# Designing a minibinder against a Bdellovibrionota restriction endonuclease

Target sequence: MDKMMMYSGTYEDIIQTLASWIILDLTTLLKKVDYNYSHQAFAKRVKKLEDFGYLASVYFQNYRKYLFLTEKGLAEAGLNNAWGVNKEIIHHDIITVNVFQYLLKLPQVKEGRIYLDLAGADRRPDCALTMQPNFWEGKELAIEVEITQKSYDRVENKFRDYMNKDSPYSKVLYIIQKTPVFEAYKRSIERVDFHVDAMKNRRCQDNIILLLAPEIKNRQFDLMDSPAFFEGRITTLRSIFHQ

Starting binder: MSEKKKEIREFLEELKKTFGLSSETLLRAFKRVREEAKGNEKQAFAKIHFQLMRNADDDKKALKKGRKHRFKFKEFKEEDFEIVIEVLEEMVEE

The predicted pose of the binder on its target:
């Protein structure tokens, strides 16, 4: 395939869509490309791109096939290897893209960004949302997807970084898969707030939302009524977003 | 300069139509990627395109009509970033 293919045909549409969304399951990819023929015909085109080395795949969430661009596929899209999927944390990246797709559809969200492909020293969230102007004054919401528990020092330092008054994020939403991690991070919020230096940092309780969402292990989920810890109490995203 | 600004303005208006996005959204995207892309502007423009696709109001329209913008993005130089930002700031104030 050459550069001219990216402006015509299904192969170009597949590569551009995966360049845009980083990693997608086959069914979602078919829908985003708006492929008008059979699933079997689409799967053959995907298989051909895999055989030619433009795509790679992994199975996750009960044998669901997820697809992403190889270095060759990234080059075809005009991107470099820094954009690529990290195989060591690929299940986290899959869940993060699925969560991002869900969050972008919420009426309170104006737009979003993914940072998964930025390997570097920067302390960026997994993704970030710009809220609608009529919700939280259009401020920025950082999103952190937590599959496994991090050390107390690591997570509490991250909380302090986010609560720094120079942080570009007004609030942070932690989407946490496991109950023990959710409970541990509640305690970390309390520890950080107990020692907070109000001259430098905002309080975590006012600005960090912890959401317990085991359902993110599945491709389909709804987060609005999952338990959330915010402002010192258990609530829901539905209540927090006034929905 | 004036001719370049006019050309860039027309391109940005076309981007807004293709992706169904506001001038504020475009400005935010260009500013963010400009900071990430110092010394690597060719990659930055590619990243802007895919950022706009992810936020488009209509995935099908963005995919089909957005193809032509990729070639135009490849033509931009680093100094064009500053002109794009200037034009977008003017568009936001309107």
């Amino acid at each position: 395939m050459d550069k001219m293919m990216m402006y015509s045909g299904t192969y170009e549409d597949i590569i551009q869509t995966l360049a845009s969304w980083i990693i997608l399951d086959l069914t979602t990819l078919l829908k985003k490309v708006d492929y008008n023929y059979s699933h079997q015909a689409f799967a053959k085109r995907v298989k051909k791109l895999e055989d030619f080395g433009y795509l790679a795949s992994v199975y996750f969430q009960n044998y669901r096939k997820y697809l992403f661009l190889t270095e060759k596929g990234l080059a075809e899209a005009g991107l470099n290897n820094a954009w690529g999927v990290n195989k060591e944390i690929i299940h986290h990246d899959i869940i993060t893209v699925n969560v991002f797709q869900y969050l972008l559809k919420l009426p309170q969200v104006k737009e979003g960004r993914i940072y998964l492909d930025l390997a570097g020293a920067d302390r960026r969230p997994d993704c970030a949302l710009t809220m609608q102007p009529n919700f939280w004054e259009g401020k920025e919401l950082a999103i952190e997807v937590e599959i496994t528990q991090k050390s107390y020092d690591r997570v509490e330092n991250k909380f302090r970084d986010y609560m720094n008054k120079d942080s570009p994020y007004s609030k942070v939403l932690y989407i946490i898969q496991k109950t023990p991690v959710f409970e541990a991070y509640k305690r970390s919020i309390e520890r950080v707030d107990f020692h907070v230096d109000a001259m430098k940092n905002r309080r975590c309780q006012d600005n960090i939302i912890l959401l317990l969402a085991p359902e993110i292990k599945n491709r389909q989920f709804d987060l609005m009524d999952s338990p959330a810890f915010f402002e010192g109490r258990i609530t829901t995203l539905r209540s927090i977003f006034h929905q | 300069m004036s001719e370049k600004k006019k050309e860039i303005r027309e391109f940005l208006e076309e981007l807004k139509k293709t992706f169904g996005l506001s001038s504020e959204t475009l400005l935010r995207a260009f500013k963010r990627v400009r900071e990430e892309a110092k010394g690597n502007e060719k990659q930055a423009f590619a990243k802007i395109h895919f950022q706009l696709m992810r936020n488009a109001d209509d995935d099908k329209k963005a995919l089909k009509k957005g193809r032509k913008h990729r070639f135009k993005f490849k033509e931009f130089k680093e100094e064009d970033f500053e002109i794009v930002i200037e034009v977008l700031e003017e568009m936001v104030e309107e």

Every complex described here is a computer model, so structures and binding outcomes alike are predictions rather than measurements.

## F to Y at position 50

Q: What happens when the binder's third helix takes F to Y at position 50?

A: The variant ranks higher than the starting design. F50 already rests against target Q16, A19, S20 and L79. Tyrosine keeps that seat and adds hydrogen bonds to target Q16 and the backbone of A77, so its hydroxyl probably explains the gain. This variant becomes the template, the best design so far, on which new replacements are made and judged.

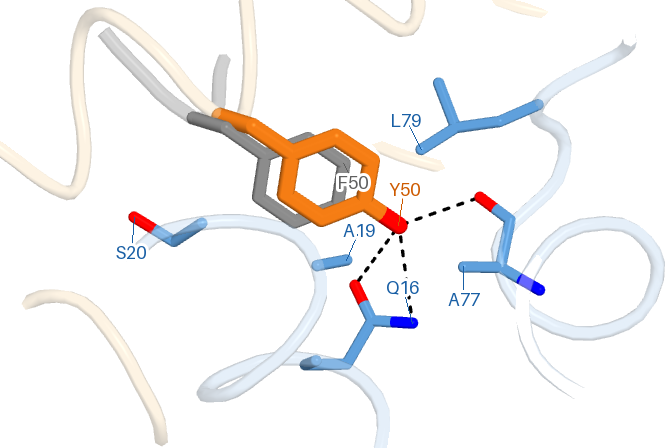
F to Y at binder position 50 beside target Q16, A19, S20, A77 and L79, with the old side chain gray, the new one orange and target residues blue. Dashes in these pictures mark polar contacts in a single prediction; the discussion ignores those that don't recur across predictions.

## R to G at position 54, D to N at position 59

Q: How does the template respond to R to G at position 54 with D to N at position 59?

A: The predicted effect is strongly negative, and the model finds no reliable binding arrangement. In the template, binder R54 lies against target W21 and hydrogen-bonds to the S20 backbone, while binder D59 forms a salt bridge with target K32. Glycine removes the side chain and asparagine removes the charge, so either could be responsible.

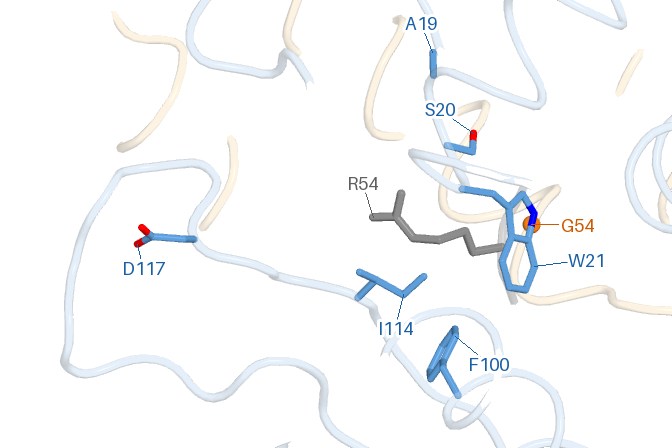
R to G at binder position 54, near target S20, W21, F100 and I114.

## R to Q at position 28

Q: What does R to Q at position 28, in the binder's second helix, do?

A: It ranks lower. Binder R28 sits near the target's positive K110 and R113, but also pairs with E111 and touches T130. Neutral glutamine makes no lasting contact, suggesting that arginine's attractions outweigh the nearby repulsion.

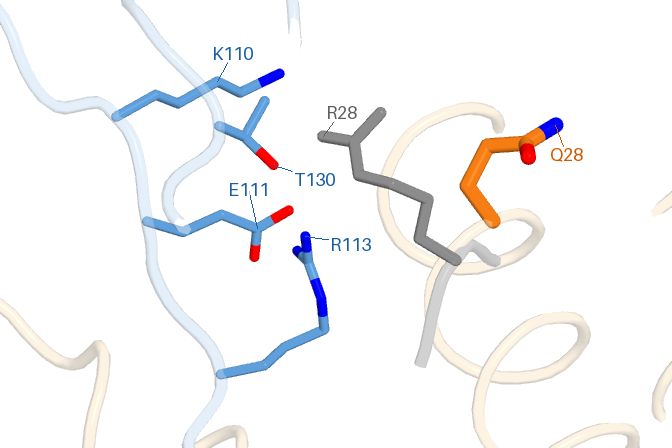
R to Q at binder position 28, with target K110, E111, R113 and T130.

## A to T at position 46, K to N at position 64

Q: What follows from A to T at position 46 plus K to N at position 64?

A: The pair is predicted to impair binding severely, leaving the binder's placement uncertain. Binder A46 only grazes target G78 and L79, while binder K64 forms a salt bridge with target D13. Losing that charge could matter, as could putting branched threonine in a helix.

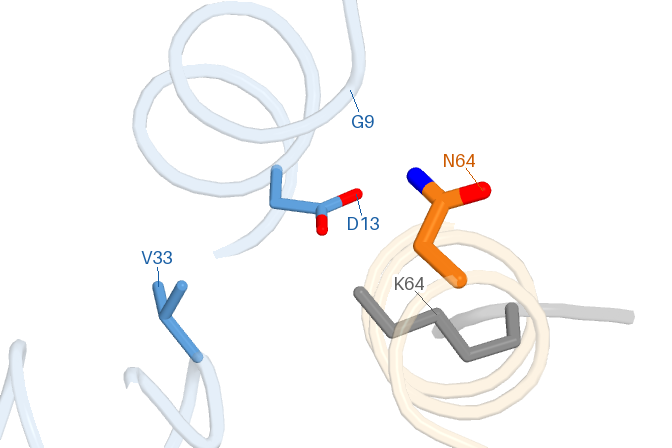
K to N at binder position 64, overlaid on the template's pose near target G9, D13 and V33.

## D to N at position 59

Q: What about D to N at position 59 alone?

A: This variant ranks far lower, with no dependable pose. Asparagine is about the size of aspartate but cannot form a salt bridge with target K32, so this binder loop seems to need its negative charge. The replacement alone could account for the earlier pair's result, leaving glycine's effect at position 54 unknown.

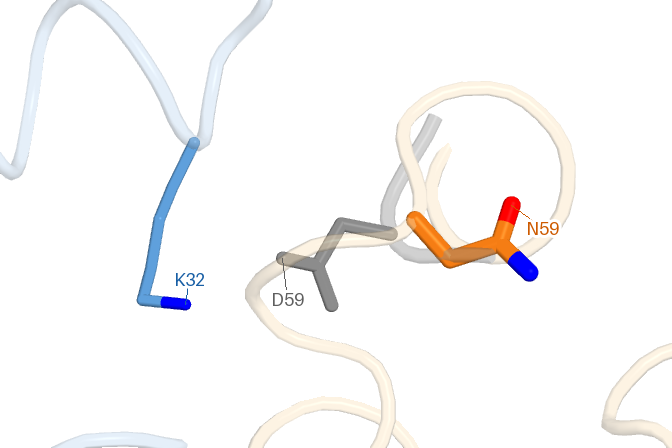
D to N at binder position 59, overlaid on the template's pose beside target K32.

## A to K at position 29, A to M at position 46

Q: How do A to K at position 29 and A to M at position 46 fare?

A: Together they are predicted to improve binding. Binder A29 has no persistent contact, whereas lysine reaches target E111 for a salt bridge. Methionine turns position 46's glancing touch into packing against target G78. Elsewhere, binder H49 gains a hydrogen bond to target Q16, and binder E36 loses its salt bridge to target R124 but hydrogen-bonds to Y115. Either longer side chain may help, and both enter the template.

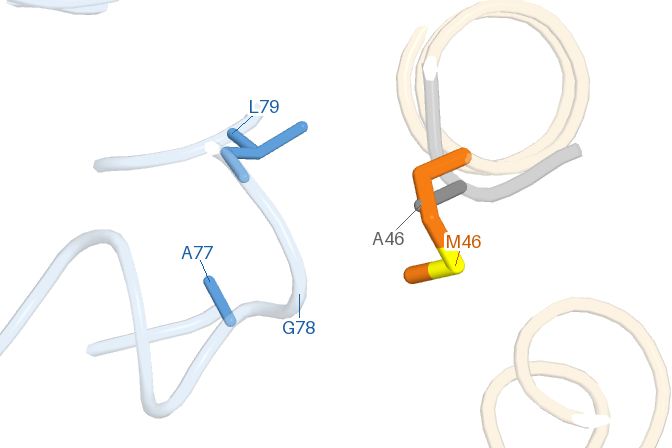
A to M at binder position 46, beside target A77, G78 and L79.

## R to L at position 32, A to V at position 37

Q: What comes of R to L at position 32 with A to V at position 37?

A: The ranking is essentially unchanged. Binder R32 pairs with target E140 but leans on the like-charged R113. Leucine gives up the salt bridge and only brushes R113, so lost attraction and relieved repulsion may cancel. Neither residue at position 37 engages the target steadily. The template stays as it is.

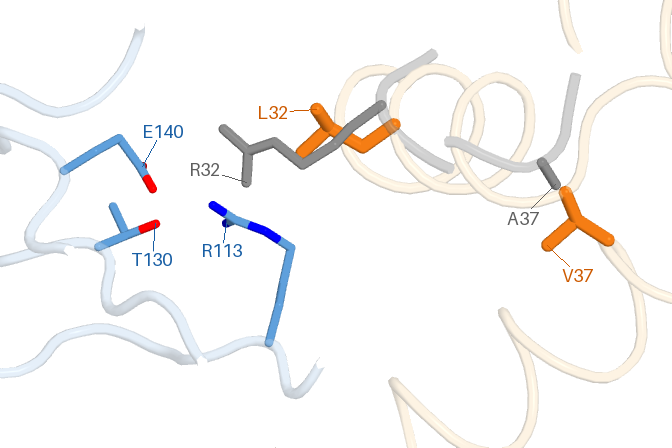
R to L at binder position 32 and A to V at position 37, with target R113, T130 and E140.

## H to N at position 49, Y to L at position 50

Q: What is the effect of H to N at position 49 with Y to L at position 50?

A: The variant ranks much lower and has no convincing pose. In the template, both binder residues contact target Q16. Asparagine is shorter than histidine, and leucine lacks tyrosine's ring and hydroxyl, so either may loosen the hold on this target helix.

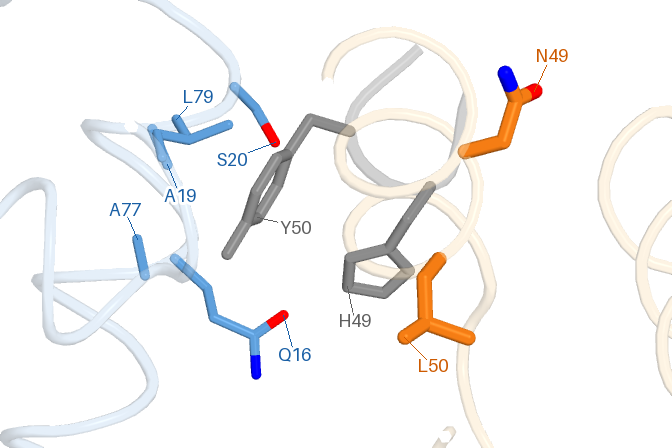
H to N at binder position 49 and Y to L at position 50, overlaid on the template's pose near target Q16, A19, S20, A77 and L79.

## H to N at position 49, R to P at position 67

Q: And H to N at position 49 with R to P at position 67?

A: Here the predicted effect is sharply negative, and the complex is left uncertain. Binder R67, in the fourth helix, forms a salt bridge with target D13 and contacts Q16. Proline removes the charge and tends to disrupt helices, although the change at position 49 may also contribute.

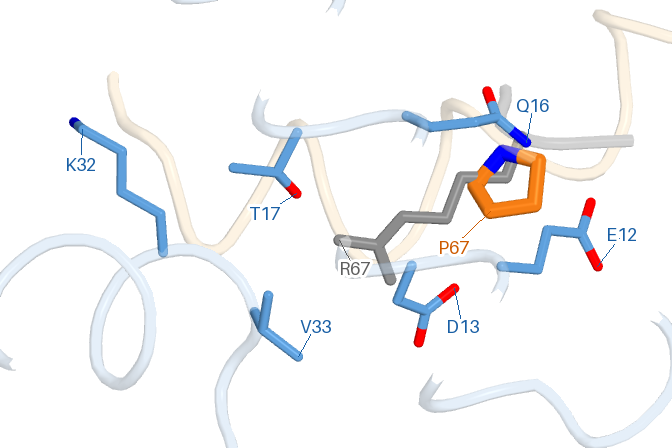
R to P at binder position 67, overlaid on the template's pose near target D13, Q16 and T17.

## R to Q at position 32, R to D at position 67

Q: Where do R to Q at position 32 and R to D at position 67 leave the design?

A: It ranks far below the template. Binder Q32 loses the salt bridge to target E140, and binder D67 makes no stable contact, putting a negative charge where arginine paired with target D13. Since the variant with L32 ranks about level, position 67 is the likelier cause.

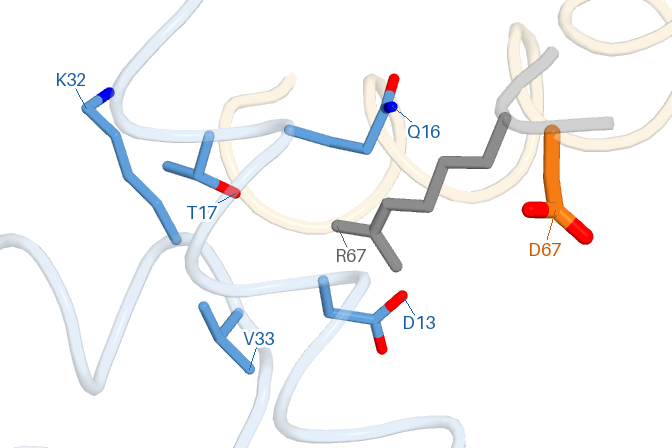
R to D at binder position 67, with target D13, Q16 and T17.

## H to L at position 49

Q: What does H to L at position 49 do by itself?

A: It is predicted to impair binding greatly, and no trustworthy pose emerges. Leucine cannot reproduce binder H49's hydrogen bond to target Q16. Both N49 variants also rank far lower, consistent with histidine's shape mattering alongside its polarity, though each carries another replacement.

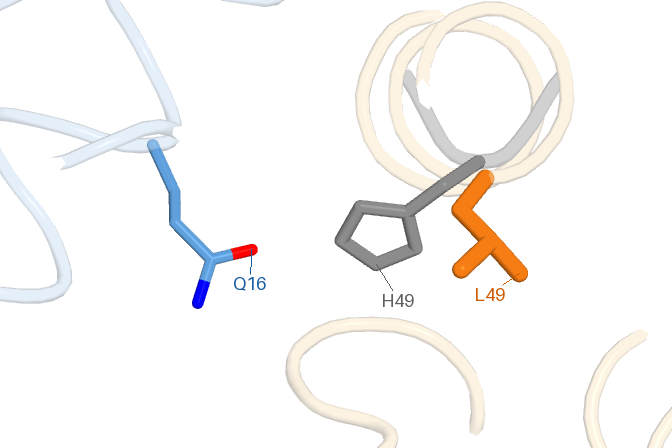
H to L at binder position 49, overlaid on the template's pose beside target Q16.

## Y to L at position 50, R to K at position 54

Q: How does Y to L at position 50 perform with R to K at position 54?

A: The ranking falls a long way, and the binder shifts on the target. Binder K54 preserves arginine's contacts with target S20, W21 and F100. Binder L50 still touches target A19, S20 and L79 but loses Q16 and A77, and binder H49's bond to Q16 disappears. These losses point toward leucine without clearing lysine.

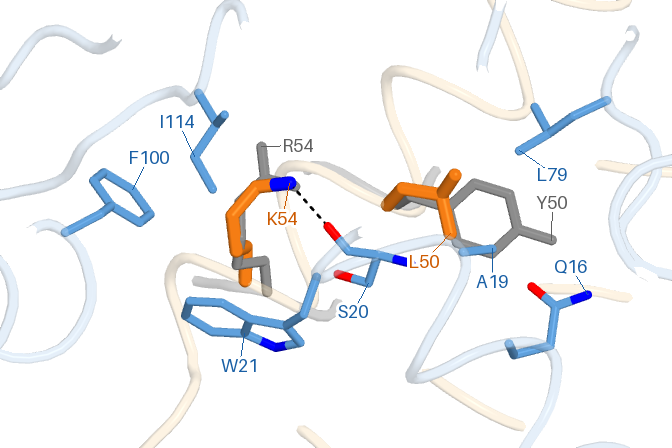
Y to L at binder position 50 and R to K at position 54, with target Q16, S20, W21, L79 and F100.

## R to G at position 67

Q: What happens with R to G at position 67?

A: The predicted effect is heavily negative, with no well-defined pose. Glycine removes the side chain that reaches target D13 and may destabilize the binder's helix. Together with the proline and aspartate variants, this suggests a need for a long, positive, helix-friendly residue.

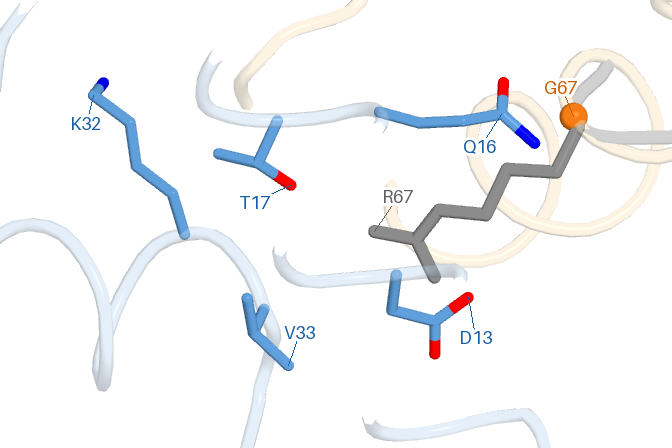
R to G at binder position 67, overlaid on the template's pose near target D13, Q16 and T17.

## Y to W at position 50, K to Q at position 60

Q: What results from Y to W at position 50 plus K to Q at position 60?

A: This pair ranks much lower, and the model cannot place the binder reliably. Tryptophan may be too bulky for tyrosine's seat between target Q16 and L79, while glutamine cannot keep binder K60's salt bridge to target D34. Their effects cannot be separated.

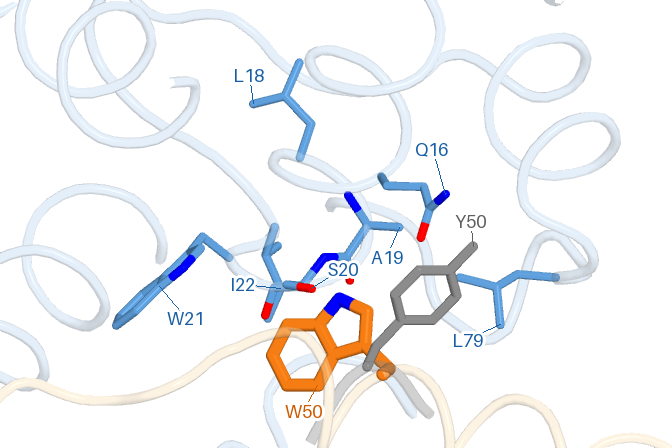
Y to W at binder position 50, overlaid on the template's pose near target Q16, A19, S20 and L79.

## E to K at position 36, Q to K at position 43

Q: How does the design take E to K at position 36 with Q to K at position 43?

A: Predicted binding is badly impaired, and the pose becomes uncertain. Binder E36 hydrogen-bonds with target Y115 and R124, and binder Q43 with target N80 and W83. Lysine at 36 may repel R124, while lysine at 43 cannot accept hydrogen bonds as glutamine does.

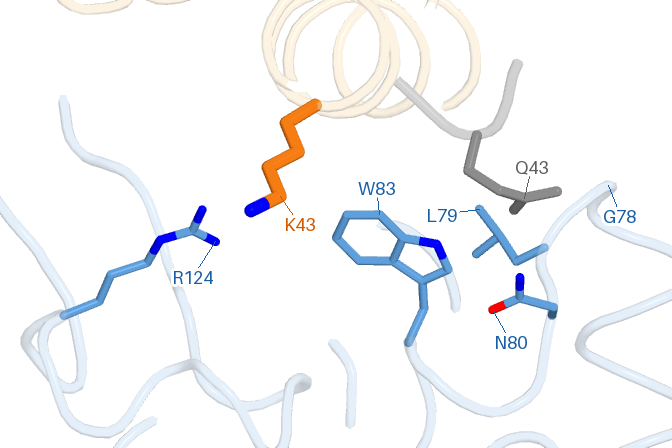
Q to K at binder position 43, overlaid on the template's pose near target L79, N80 and W83.

## Y to I at position 50

Q: What is the outcome of Y to I at position 50?

A: Isoleucine ranks lower. It nestles against target A19, S20, L79 and W83, but loses tyrosine's hydrogen bonds and its reach to Q16 and A77. Binder H49 and M46 also lose their target contacts. Hydrophobic packing alone appears to be an incomplete substitute for tyrosine.

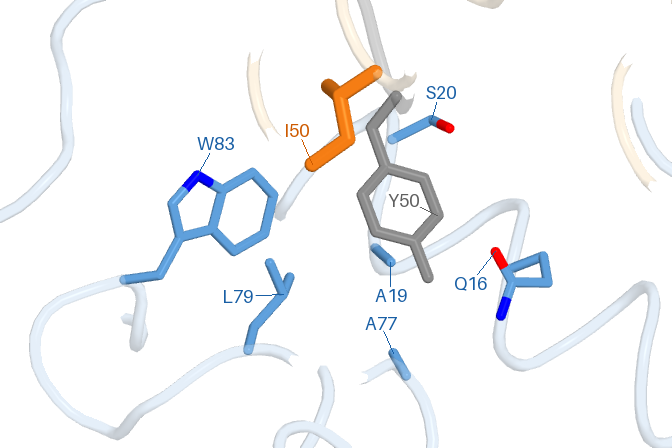
Y to I at binder position 50, with target Q16, A19, S20, A77, L79 and W83.

## E to W at position 36, Q to V at position 43

Q: What about E to W at position 36 and Q to V at position 43?

A: The variant ranks far lower, without a credible pose. Bulky tryptophan replaces the binder's acid beside target Y115 and R124, and valine's side chain cannot hydrogen-bond to target N80 or W83. At least one position probably needs its original polar group.

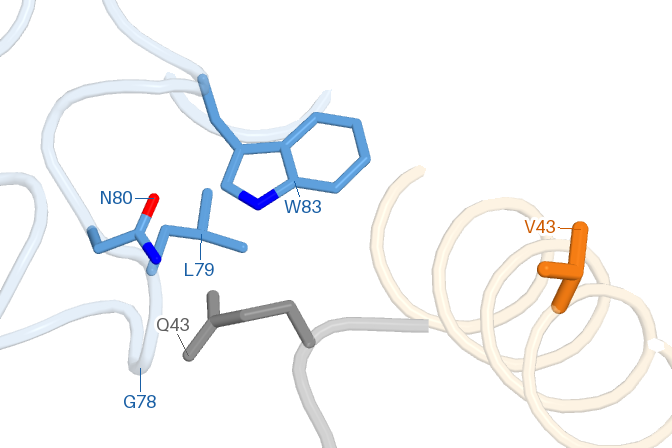
Q to V at binder position 43, overlaid on the template's pose near target L79, N80 and W83.

## T to D at position 25, D to G at position 58

Q: What do T to D at position 25 and D to G at position 58 bring?

A: The predicted effect is positive. Binder T25 has no regular partner, while aspartate forms a salt bridge with target K110. Loop position 58 makes no steady target contact before or after. Binder Q51 also gains contact with target R113, and binder N55 with target E111 and G112. The new charge pair is a plausible explanation, though glycine may help the loop settle. Both replacements are kept.

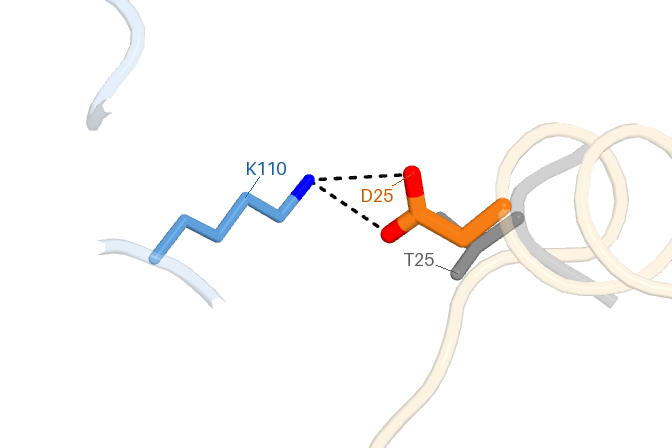
T to D at binder position 25, beside target K110.

## What this target wants from a binder

The best design carries D25, K29, M46, Y50 and G58. It ranks far higher than the start, and its interface is predicted with confidence.

Final binder: MSEKKKEIREFLEELKKTFGLSSEDLLRKFKRVREEAKGNEKQAFMKIHYQLMRNADGDKKALKKGRKHRFKFKEFKEEDFEIVIEVLEEMVEE

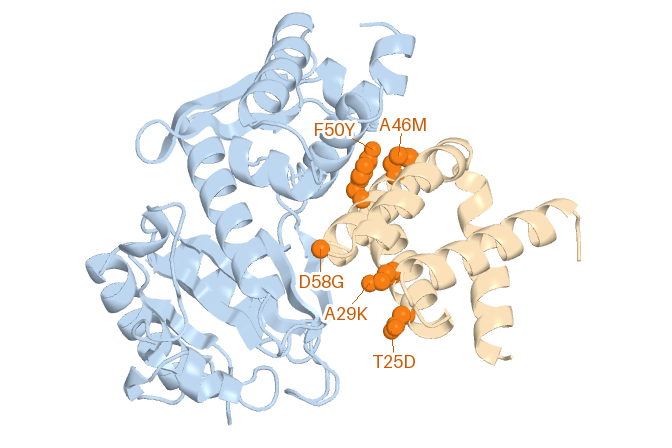
The final complex, with the target pale blue, the binder pale orange and side chains that differ from the start as orange spheres.

The predictions favor tyrosine at binder position 50, combining ring packing with hydrogen bonds to target Q16 and A77, and histidine at 49, also reaching Q16. Nearby, binder M46 covers target G78 and binder R54 lies against target W21, though neither is tested alone.

Around this center, they favor complementary charges: binder R67 with target D13, binder R28 and K29 with target E111, binder D25 with target K110, and binder K60 with target D34. Of these, only R28 and R67 are tested singly. Aspartate is also preferred at binder position 59, although binder D57 is target K32's partner in the final model. Binder E36 and Q43 supply hydrogen bonds, with support only from paired replacements.

The predictions argue against aliphatic residues at binder positions 49 and 50, neutralizing 28 or 59, and removing the arginine at 67. Positions 32 and 37 look more forgiving.